# Reading a nanobody interface with a DUF4160 protein

The site on this bacterial DUF4160 domain-containing protein poses a problem of mixed chemistry. Its strands and loops set greasy side chains among acidic and basic ones, so a binder has to cover nonpolar surface while accommodating both kinds of charge. Nothing here has been measured: every structure and every outcome is a computed prediction.

Target sequence: MSPTVFRDGEFRFFFFSREESRPHIHVSHPDGEAKFWLSPTVELARNIGLSSQRIKEAERLVETRQQEIIDAWNNHFCG

Starting nanobody (VHH) sequence: QVQLVESGGGLVQAGGSLRLSCTASGRTISNYDFAWFRQAPGKEREFLATVDWSYGRTYYMDSVKGRFTISRDKGKNTVYLQMDSLKPEDTAVYYCTASEEGMPYEDYWGQGTQVTVSS

Here is the predicted structure of the unmutated complex.
Amino acid sequence: MSPTVFRDGEFRFFFFSREESRPHIHVSHPDGEAKFWLSPTVELARNIGLSSQRIKEAERLVETRQQEIIDAWNNHFCG
Amino acid sequence: QVQLVESGGGLVQAGGSLRLSCTASGRTISNYDFAWFRQAPGKEREFLATVDWSYGRTYYMDSVKGRFTISRDKGKNTVYLQMDSLKPEDTAVYYCTASEEGMPYEDYWGQGTQVTVSS
């Protein structure tokens, strides 16, 4: 199971795999799933099903916690 | 653009199994994620599972984890949803979807296929 980095409401933010070296985070919601790049800036990479409003909400949460998420990424995949 | 056609829906008794297929056509899909959604009458559409086309990585929502399996067959340009241990609450129209990396506001949806699980 992919580890949860944090939750906010119905959003679950998690790391999926390390096949891609560029830091990224996935978010799931009952409405869909999306992927954000974390560096050099937060950028939506992919979306299935989430509305523009849900994407803006998720993006804001990722941006607010960007450094925390990058630190967690490095902890999880640093080896 | 990409066209998605679902098949394999039908009537099945509780405890039974079905395999849904979603065949993609139109363009190269190597950088796409595919997903299955369902919508029961009177309920909002529900995300179920996703698979990455290139690497075959999968993710499942807890509601179906352990009972449903998403997969893909590159040779047939097809994504599958194997549904086991079906319950009446799985009754819904099931939709295949696709999204390309770098085009996050452009997704493609199939027409849906009805799955009905009787007790």
């Amino acid at each position: 199971m992919s580890p949860t980095v944090f939750r906010d409401g119905e959003f679950r933010f998690f790391f999926f795999s390390r096949e891609e070296s560029r830091p990224h985070i996935h978010v799931s919601h009952p409405d869909g799933e999306a992927k954000f790049w974390l560096s050099p800036t937060v950028e939506l990479a992919r979306n299935i099903g989430l509305s523009s409003q849900r994407i803006k909400e998720a993006e804001r949460l990722v941006e607010t916690r960007q450094q925390e998420i990058i630190d967690a990424w490095n902890n999880h995949f640093c080896g | 653009q990409v066209q998605l056609v679902e098949s394999g829906g039908g009537l099945v008794q509780a405890g039974g199994s079905l395999r849904l297929s979603c065949t993609a056509s139109g363009r190269t899909i190597s950088n796409y994620d595919f997903a299955w959604f369902r919508q029961a009458p009177g309920k909002e559409r529900e995300f179920l599972a996703t698979v990455d086309w290139s690497y075959g990585r999968t993710y499942y929502m807890d509601s179906v984890k352990g009972r449903f399996t998403i997969s893909r067959d590159k040779g047939k340009n097809t994504v599958y949803l194997q549904m086991d241990s079906l319950k009446p609450e799985d009754t819904a129209v099931y939709y295949c979807t696709a999204s390309e990396e770098g085009m996050p506001y452009e997704d493609y949806w199939g027409q849906g296929t009805q799955v009905t699980v009787s007790s």

Residues are numbered sequentially along each chain, with no antibody numbering scheme. Each step makes one or more substitutions in the running best, which is initially the starting nanobody, and is compared with it.

## CDR3 and CDR1 along the target's R46–I48 stretch

Does E100I strengthen or weaken the predicted complex? It does neither. Position 100, in the binder's CDR3, only grazes the target's A45 and R46, whether it holds glutamate or isoleucine. A side chain so marginal probably gains little from becoming hydrophobic, and E100 stays.

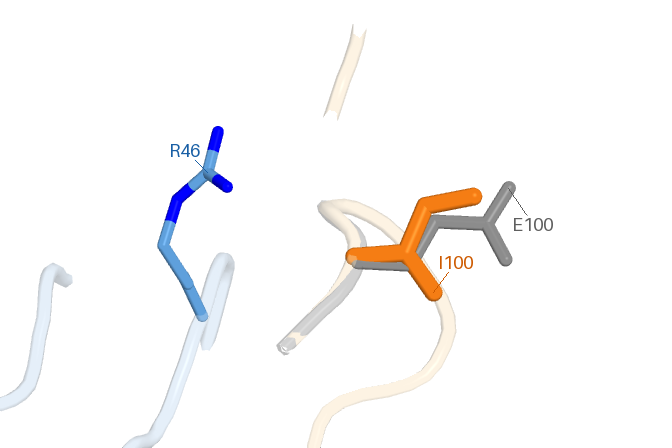
E100I near target R46, with the old side chain gray, the new one orange and target residues blue. Here and below, any dashes link polar atoms that lie close in one sampled model; some don't hold up in repeat predictions, and the text doesn't count them.

If T97I were made, would you expect a stronger or weaker binder? Neither; the prediction is comparable to before. In CDR3, T97 hardly reaches the target's I48, while isoleucine rests against it, and binder Y105 picks up target S52. The nonpolar pairing looks sensible but brings no clear benefit, so threonine stays.

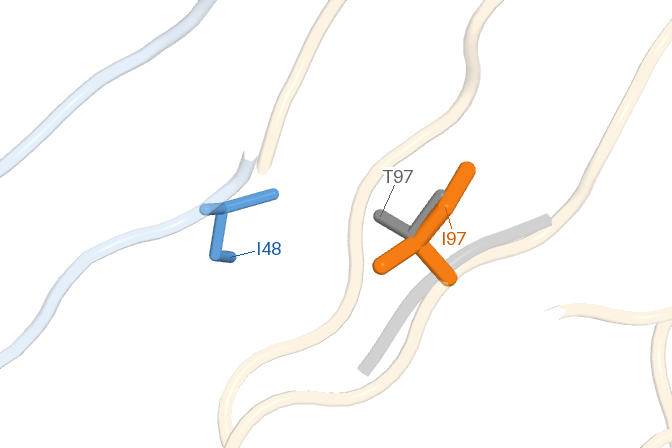
T97I beside target I48.

Is D33A a gain, a loss or neutral for predicted binding? A gain, and it becomes the running best. In CDR1, D33 forms a salt bridge with target R46 but also lies close to the target's acidic E33. Alanine still touches R46, and binder T50 now meets target E33. Binder E101 also loses its salt bridge to R46, and backbone hydrogen bonds from binder N31 and P104 disappear. Relief from charge repulsion, or from burying a carboxylate, may outweigh these losses.

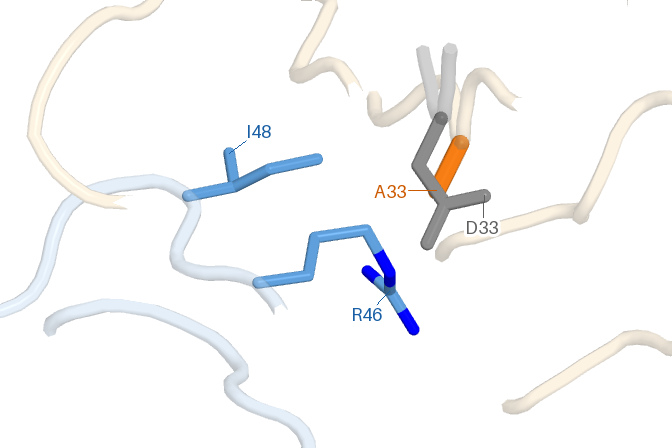
D33A with target R46 and I48.

Suppose you are deciding whether to order S99A: should it bind better or worse than the running best? Better, by prediction, and it is carried forward. The CDR3 serine hydrogen-bonds to the backbone of target N47 and touches I48. Alanine gives up that bond and nestles against both R46 and I48, suggesting that a small nonpolar group suits this spot better than a hydroxyl.

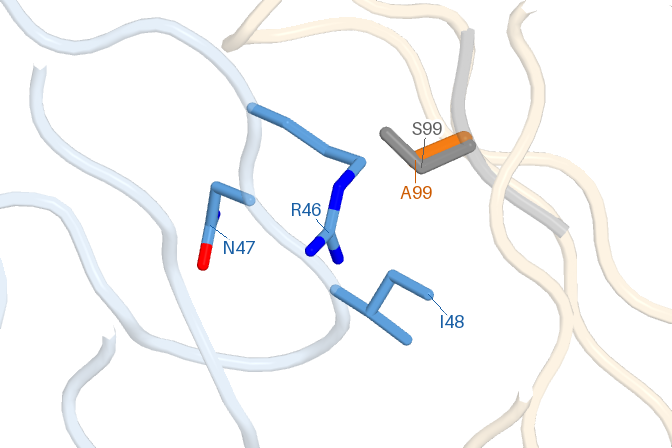
S99A with target R46, N47 and I48.

## CDR2 and the charged rim

Is predicted binding impaired by R57D? No, it is preserved. In the running best, this CDR2 arginine lies against target F16, hydrogen-bonds to the S17 backbone and forms a salt bridge with E20, though it is also near the positive K35. Aspartate keeps F16, touches R18, and hydrogen-bonds to S17 and the R18 backbone. The exchange seems to balance out, and R57 remains for now.

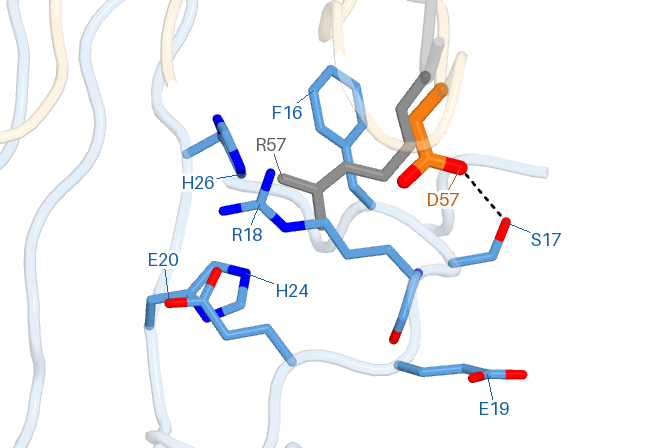
R57D with target residues including F16, S17, R18 and E20.

Is R57D+E101D+D107E a weaker or stronger partner for the target? Stronger, the model suggests, and all three substitutions enter the running best. Binder D57 contacts target F16 and S17. In CDR3, D101 keeps the glutamate's salt bridge to target K35 and its contact with W37, and restores a bridge to R46, although E20 is still nearby. Binder E107 hydrogen-bonds to the target's G49 backbone, as D107 did. Binder F37 also gains target G49, and T97 gains I48. An acid placed between two bases is an appealing explanation, but no single substitution can be credited.

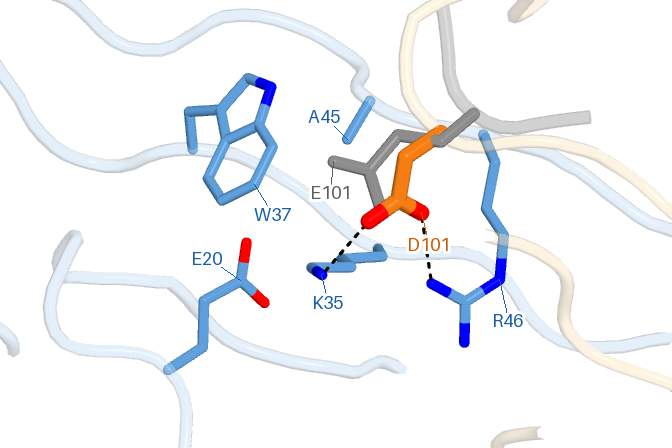
E101D, one of this step's substitutions, with target E20, K35, W37, A45 and R46.

Does Y55W strengthen or weaken the modelled complex? It weakens it. The CDR2 tyrosine only brushes target E19 and E20, whereas tryptophan leans on R18. An aromatic ring against arginine is often favorable, so the contacts do not explain the loss. Y55 is kept.

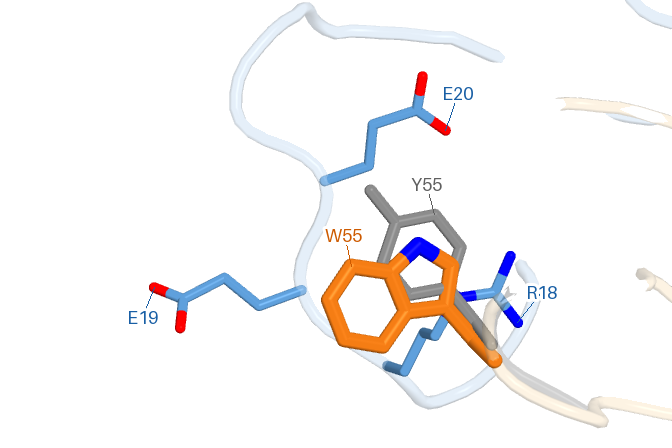
Y55W near target R18, E19 and E20.

With T50R, would you call the predicted binder stronger or weaker? Much weaker. In CDR2, T50 sits against target E33, which might seem to invite a positive partner, yet the arginine variant cannot be placed on the target reliably. There may be too little room for so long a side chain, though no specific clash can be identified. T50 stays.

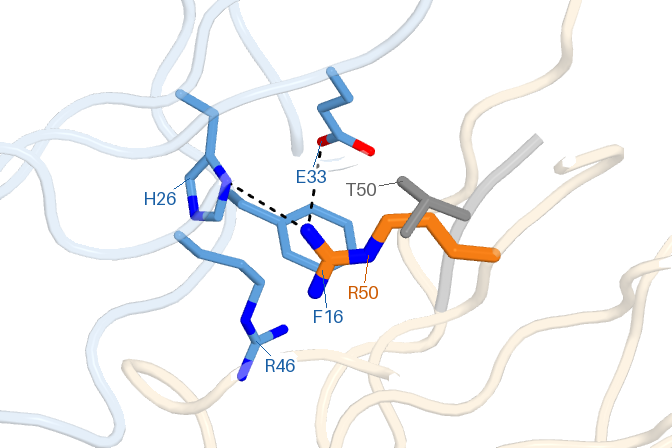
T50R with target F16, H26, E33 and R46.

## The central surface and its neighbors

How would you label A98L for predicted binding: gain, loss or neutral? Loss. The CDR3 alanine is only just within reach of target I48, and leucine makes no consistent contact with the target. Binder D52 gains a salt bridge to target R46, but framework residues F37 and M61 lose target G49 and P30, respectively. The added bulk may disturb how the binder sits, and A98 remains.

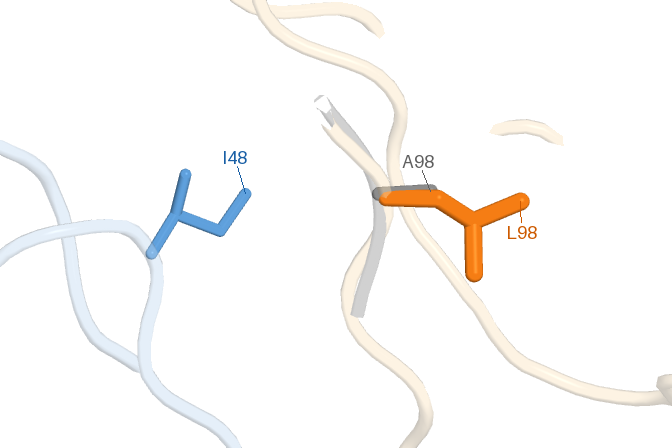
A98L near target I48.

Before ordering Y59R, should you expect better or worse binding than the running best? Far worse; predicted binding drops sharply. This CDR2 tyrosine lies across target R12, F14, F16 and S28, hydrogen-bonding to R12 and S28. Arginine keeps the phenylalanine contacts and forms a salt bridge with target E33, but loses those hydrogen bonds. The backbone bond between binder F47 and target P30 goes too. A new charge pair apparently cannot replace a ring and hydroxyl matched to this patch, so Y59 is retained.

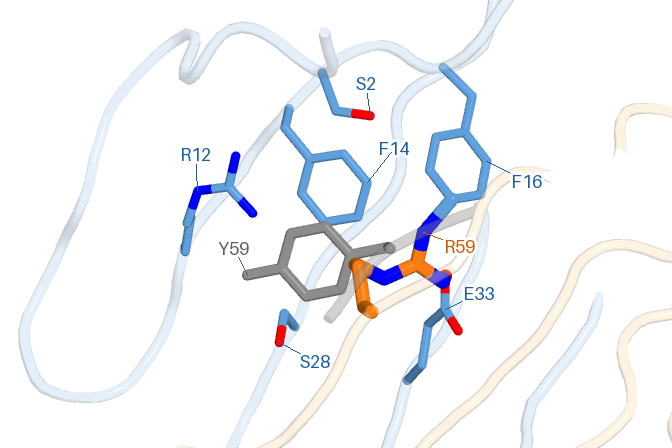
Y59R with target residues including R12, F14, F16, S28 and E33.

Is modelled binding impaired by A99V? Yes, severely. Valine touches the same target residues as alanine, R46 and I48, but surrounding contacts slip: binder T97 loses I48, M61 loses P30, and D101 lies less snugly against K35. A new salt bridge from binder D52 to R46 does not compensate. The branched side chain probably needs more room than is available, and A99 stays.

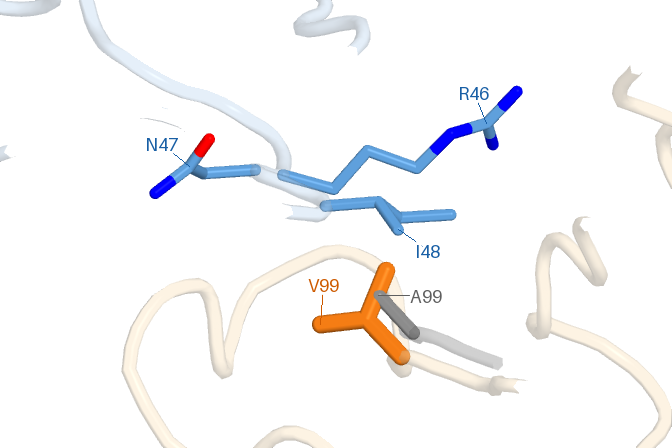
A99V with target R46, N47 and I48.

Would Y55R+A98Y+D101I make a weaker or stronger partner? Much weaker, it appears from the model, and none of it is adopted. Binder R55 reaches target E19, while Y98 finds no lasting target contact. Binder I101 forfeits the salt bridges to K35 and R46 and the contact with W37. Removing that acid is a plausible cause, but other substitutions at 55 and 98 were unfavorable alone, so the blame cannot be assigned.

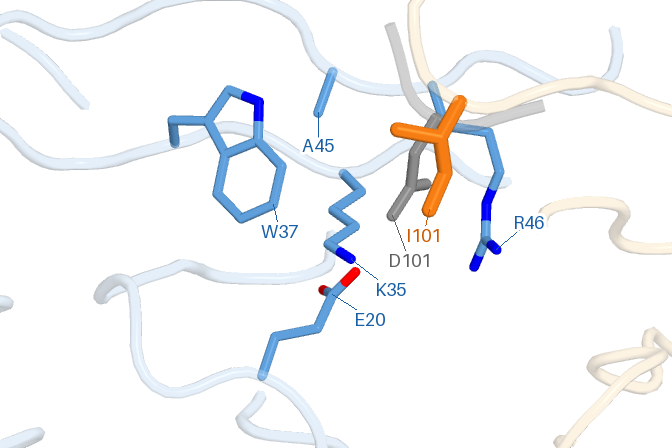
D101I, one of this step's substitutions, with target E20, K35, W37, A45 and R46.

## Around the tip of CDR3 and back to I48

Does D57S+G102D+M103V strengthen or weaken the computed complex? Neither, and the running best is unchanged. Binder S57 keeps the contact with target F16 and the hydrogen bond to S17. In CDR3, D102 preserves the glycine's backbone bond to target A45 and adds a hydrogen bond to W37, while V103, like methionine, only skims A45. The existing contacts survive, which may explain the tolerance, although opposing effects could also cancel.

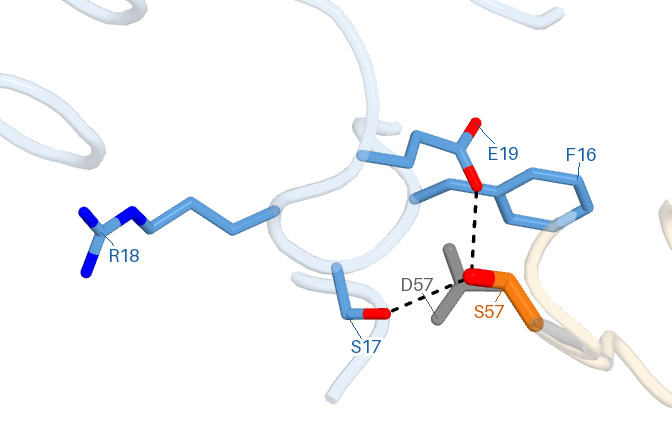
D57S, one of this step's substitutions, with target F16, S17, R18 and E19.

If P104A were made, would the result be a stronger or weaker binder? Weaker, according to the prediction, so proline stays. Both residues touch target L44, and the contacts alone do not account for the drop. Proline restricts its backbone and may help hold CDR3 in a shape that fits the target.

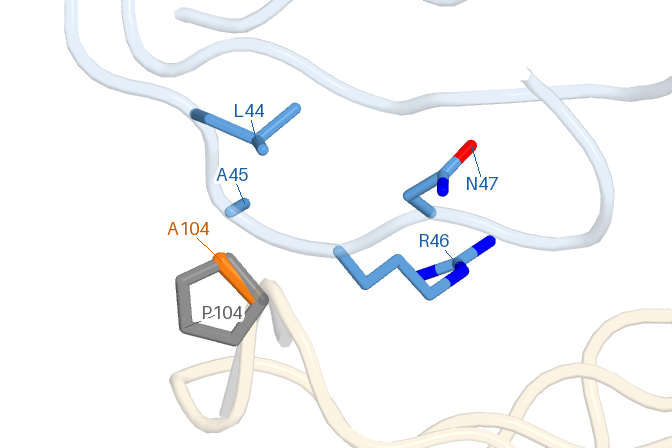
P104A with target L44, A45, R46 and N47.

Would you class T50Q+T97V+E107D as a predicted gain, a loss or neutral? A loss, and it is set aside. Binder Q50 adds a hydrogen bond to target E33, V97 keeps the contact with I48, and D107 still bonds to the G49 backbone. Binder F37, however, loses G49. Each replacement looks reasonable locally, and their separate effects cannot be untangled.

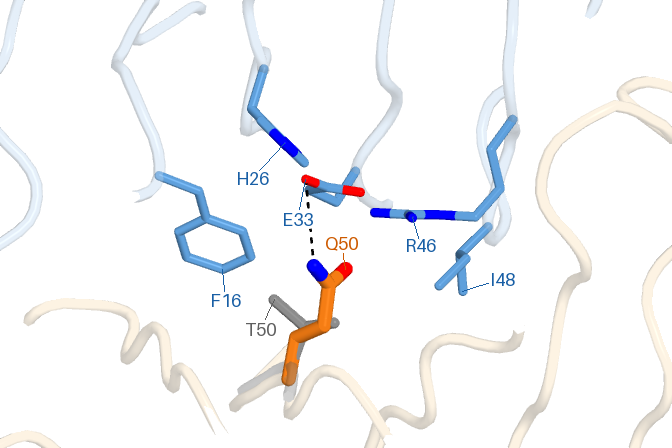
T50Q, one of this step's substitutions, with target residues including E33, R46 and I48.

You are considering an order for A35L: is it likely to bind better or worse than the running best? Worse; computed binding falls. Alanine and leucine at this CDR1 position both meet target I48. With leucine, binder Y105 and E107 gain contacts along the target's R46–I48 stretch, but binder A33 loses R46, T50 loses target E33 and T97 loses I48. The larger residue seems to push its neighbors off the surface, and A35 is kept.

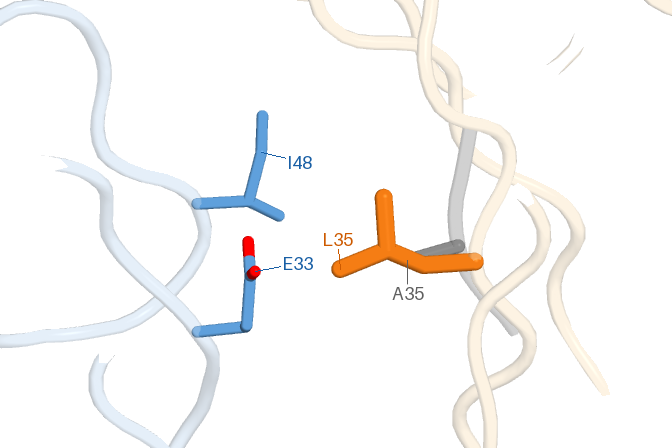
A35L with target E33 and I48.

Does A99L impair predicted binding? Yes, greatly. Leucine reaches target N47 as well as R46 and I48, but binder T97 loses I48, F37 loses G49, and E107 loses its hydrogen bond to the G49 backbone. As with valine, extra bulk appears to disrupt the surrounding fit, so alanine remains.

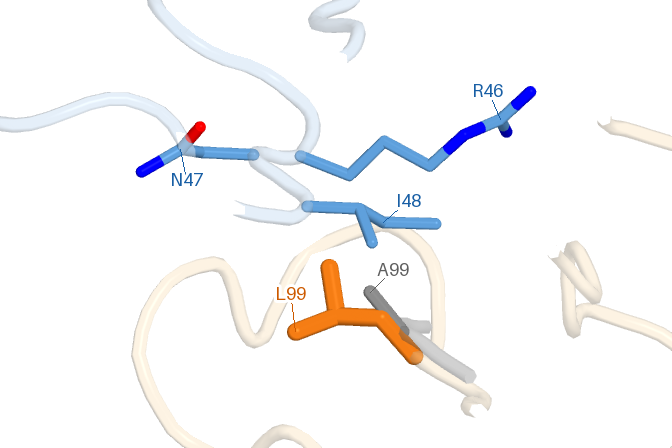
A99L with target R46, N47 and I48.

Is the A99S variant a weaker or stronger partner for the target? Far weaker, it appears from the prediction, and it is not kept. Alanine's fit against target R46 and I48 gives way to a complex with no dependable arrangement. The direction agrees with the earlier S99A step and suggests that the hydroxyl is unwelcome. Serine did permit a bound structure in the starting nanobody, so its cost may depend on the other substitutions now present.

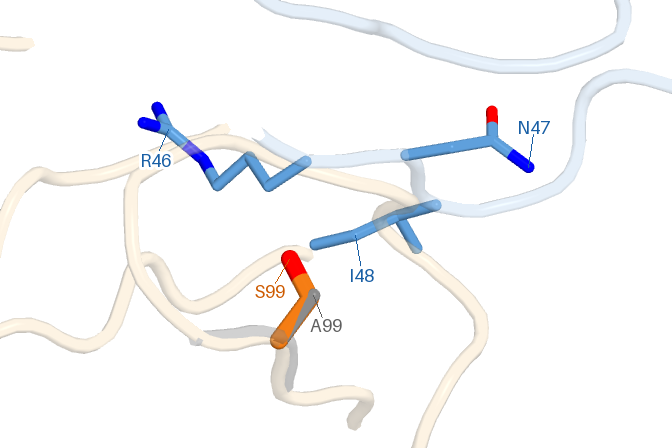
A99S, with the variant laid onto the earlier design's pose, beside target R46, N47 and I48.

Does P104H strengthen or weaken the predicted complex? It weakens it greatly, and P104 stays. Proline rests on target L44, whereas histidine holds no stable contact with the target. Binder F37 also loses G49, and T97 loses I48. Together with P104A, this suggests that proline supplies both a useful loop shape and a compact nonpolar contact.

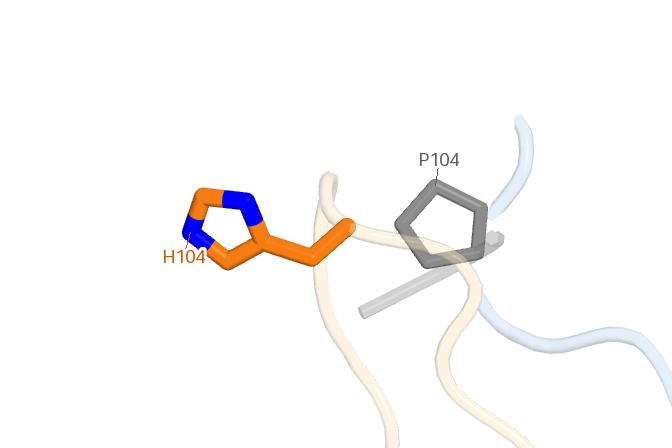
P104H, with the old binder laid onto the new pose and no target residue close enough to be drawn.

## What this target wants from a binder

The overall best design is D33A+R57D+S99A+E101D+D107E. It is predicted to bind far better than the starting nanobody, and its interface is modelled with confidence.

Final sequence: QVQLVESGGGLVQAGGSLRLSCTASGRTISNYAFAWFRQAPGKEREFLATVDWSYGDTYYMDSVKGRFTISRDKGKNTVYLQMDSLKPEDTAVYYCTAAEDGMPYEEYWGQGTQVTVSS

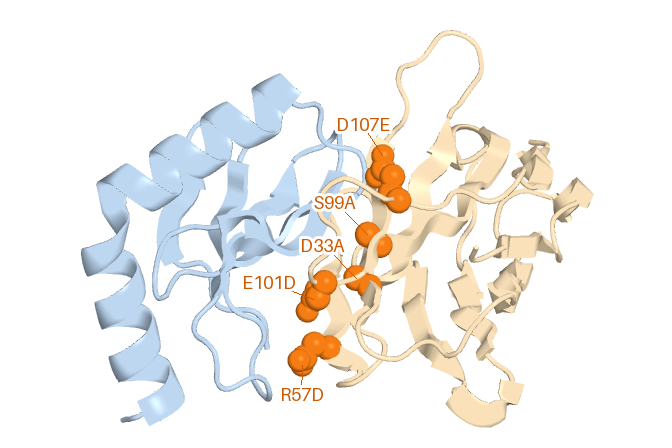
The whole final complex, with the target pale blue, the binder pale orange and the side chains that differ from the start as orange spheres.

The predictions favor small, nonpolar side chains facing the target's R46–I48 stretch, with alanine at binder positions 33, 35 and 99. Position 99 is especially exacting, since valine, leucine and serine all fare much worse. Neighboring position 98 also does best with alanine.

Around this center, the models favor tyrosine at 59 for the target's R12, F14, F16 and S28 patch, a compact threonine at 50 against target E33, and proline at 104 against L44. The best design places an acid at 101 between target K35 and R46, and glutamate at 107 by the G49 backbone, though neither was tested alone. Framework residues F37 and F47 and the backbone of G102 supply further contacts that were not directly isolated. Positions 57, 97 and 100 appear more permissive.

The predictions argue against added bulk at 35, 98 and 99, tryptophan at 55, arginine at 50 or 59, and replacing P104. An extra contact or salt bridge is a poor guide here when the neighboring residues lose their fit.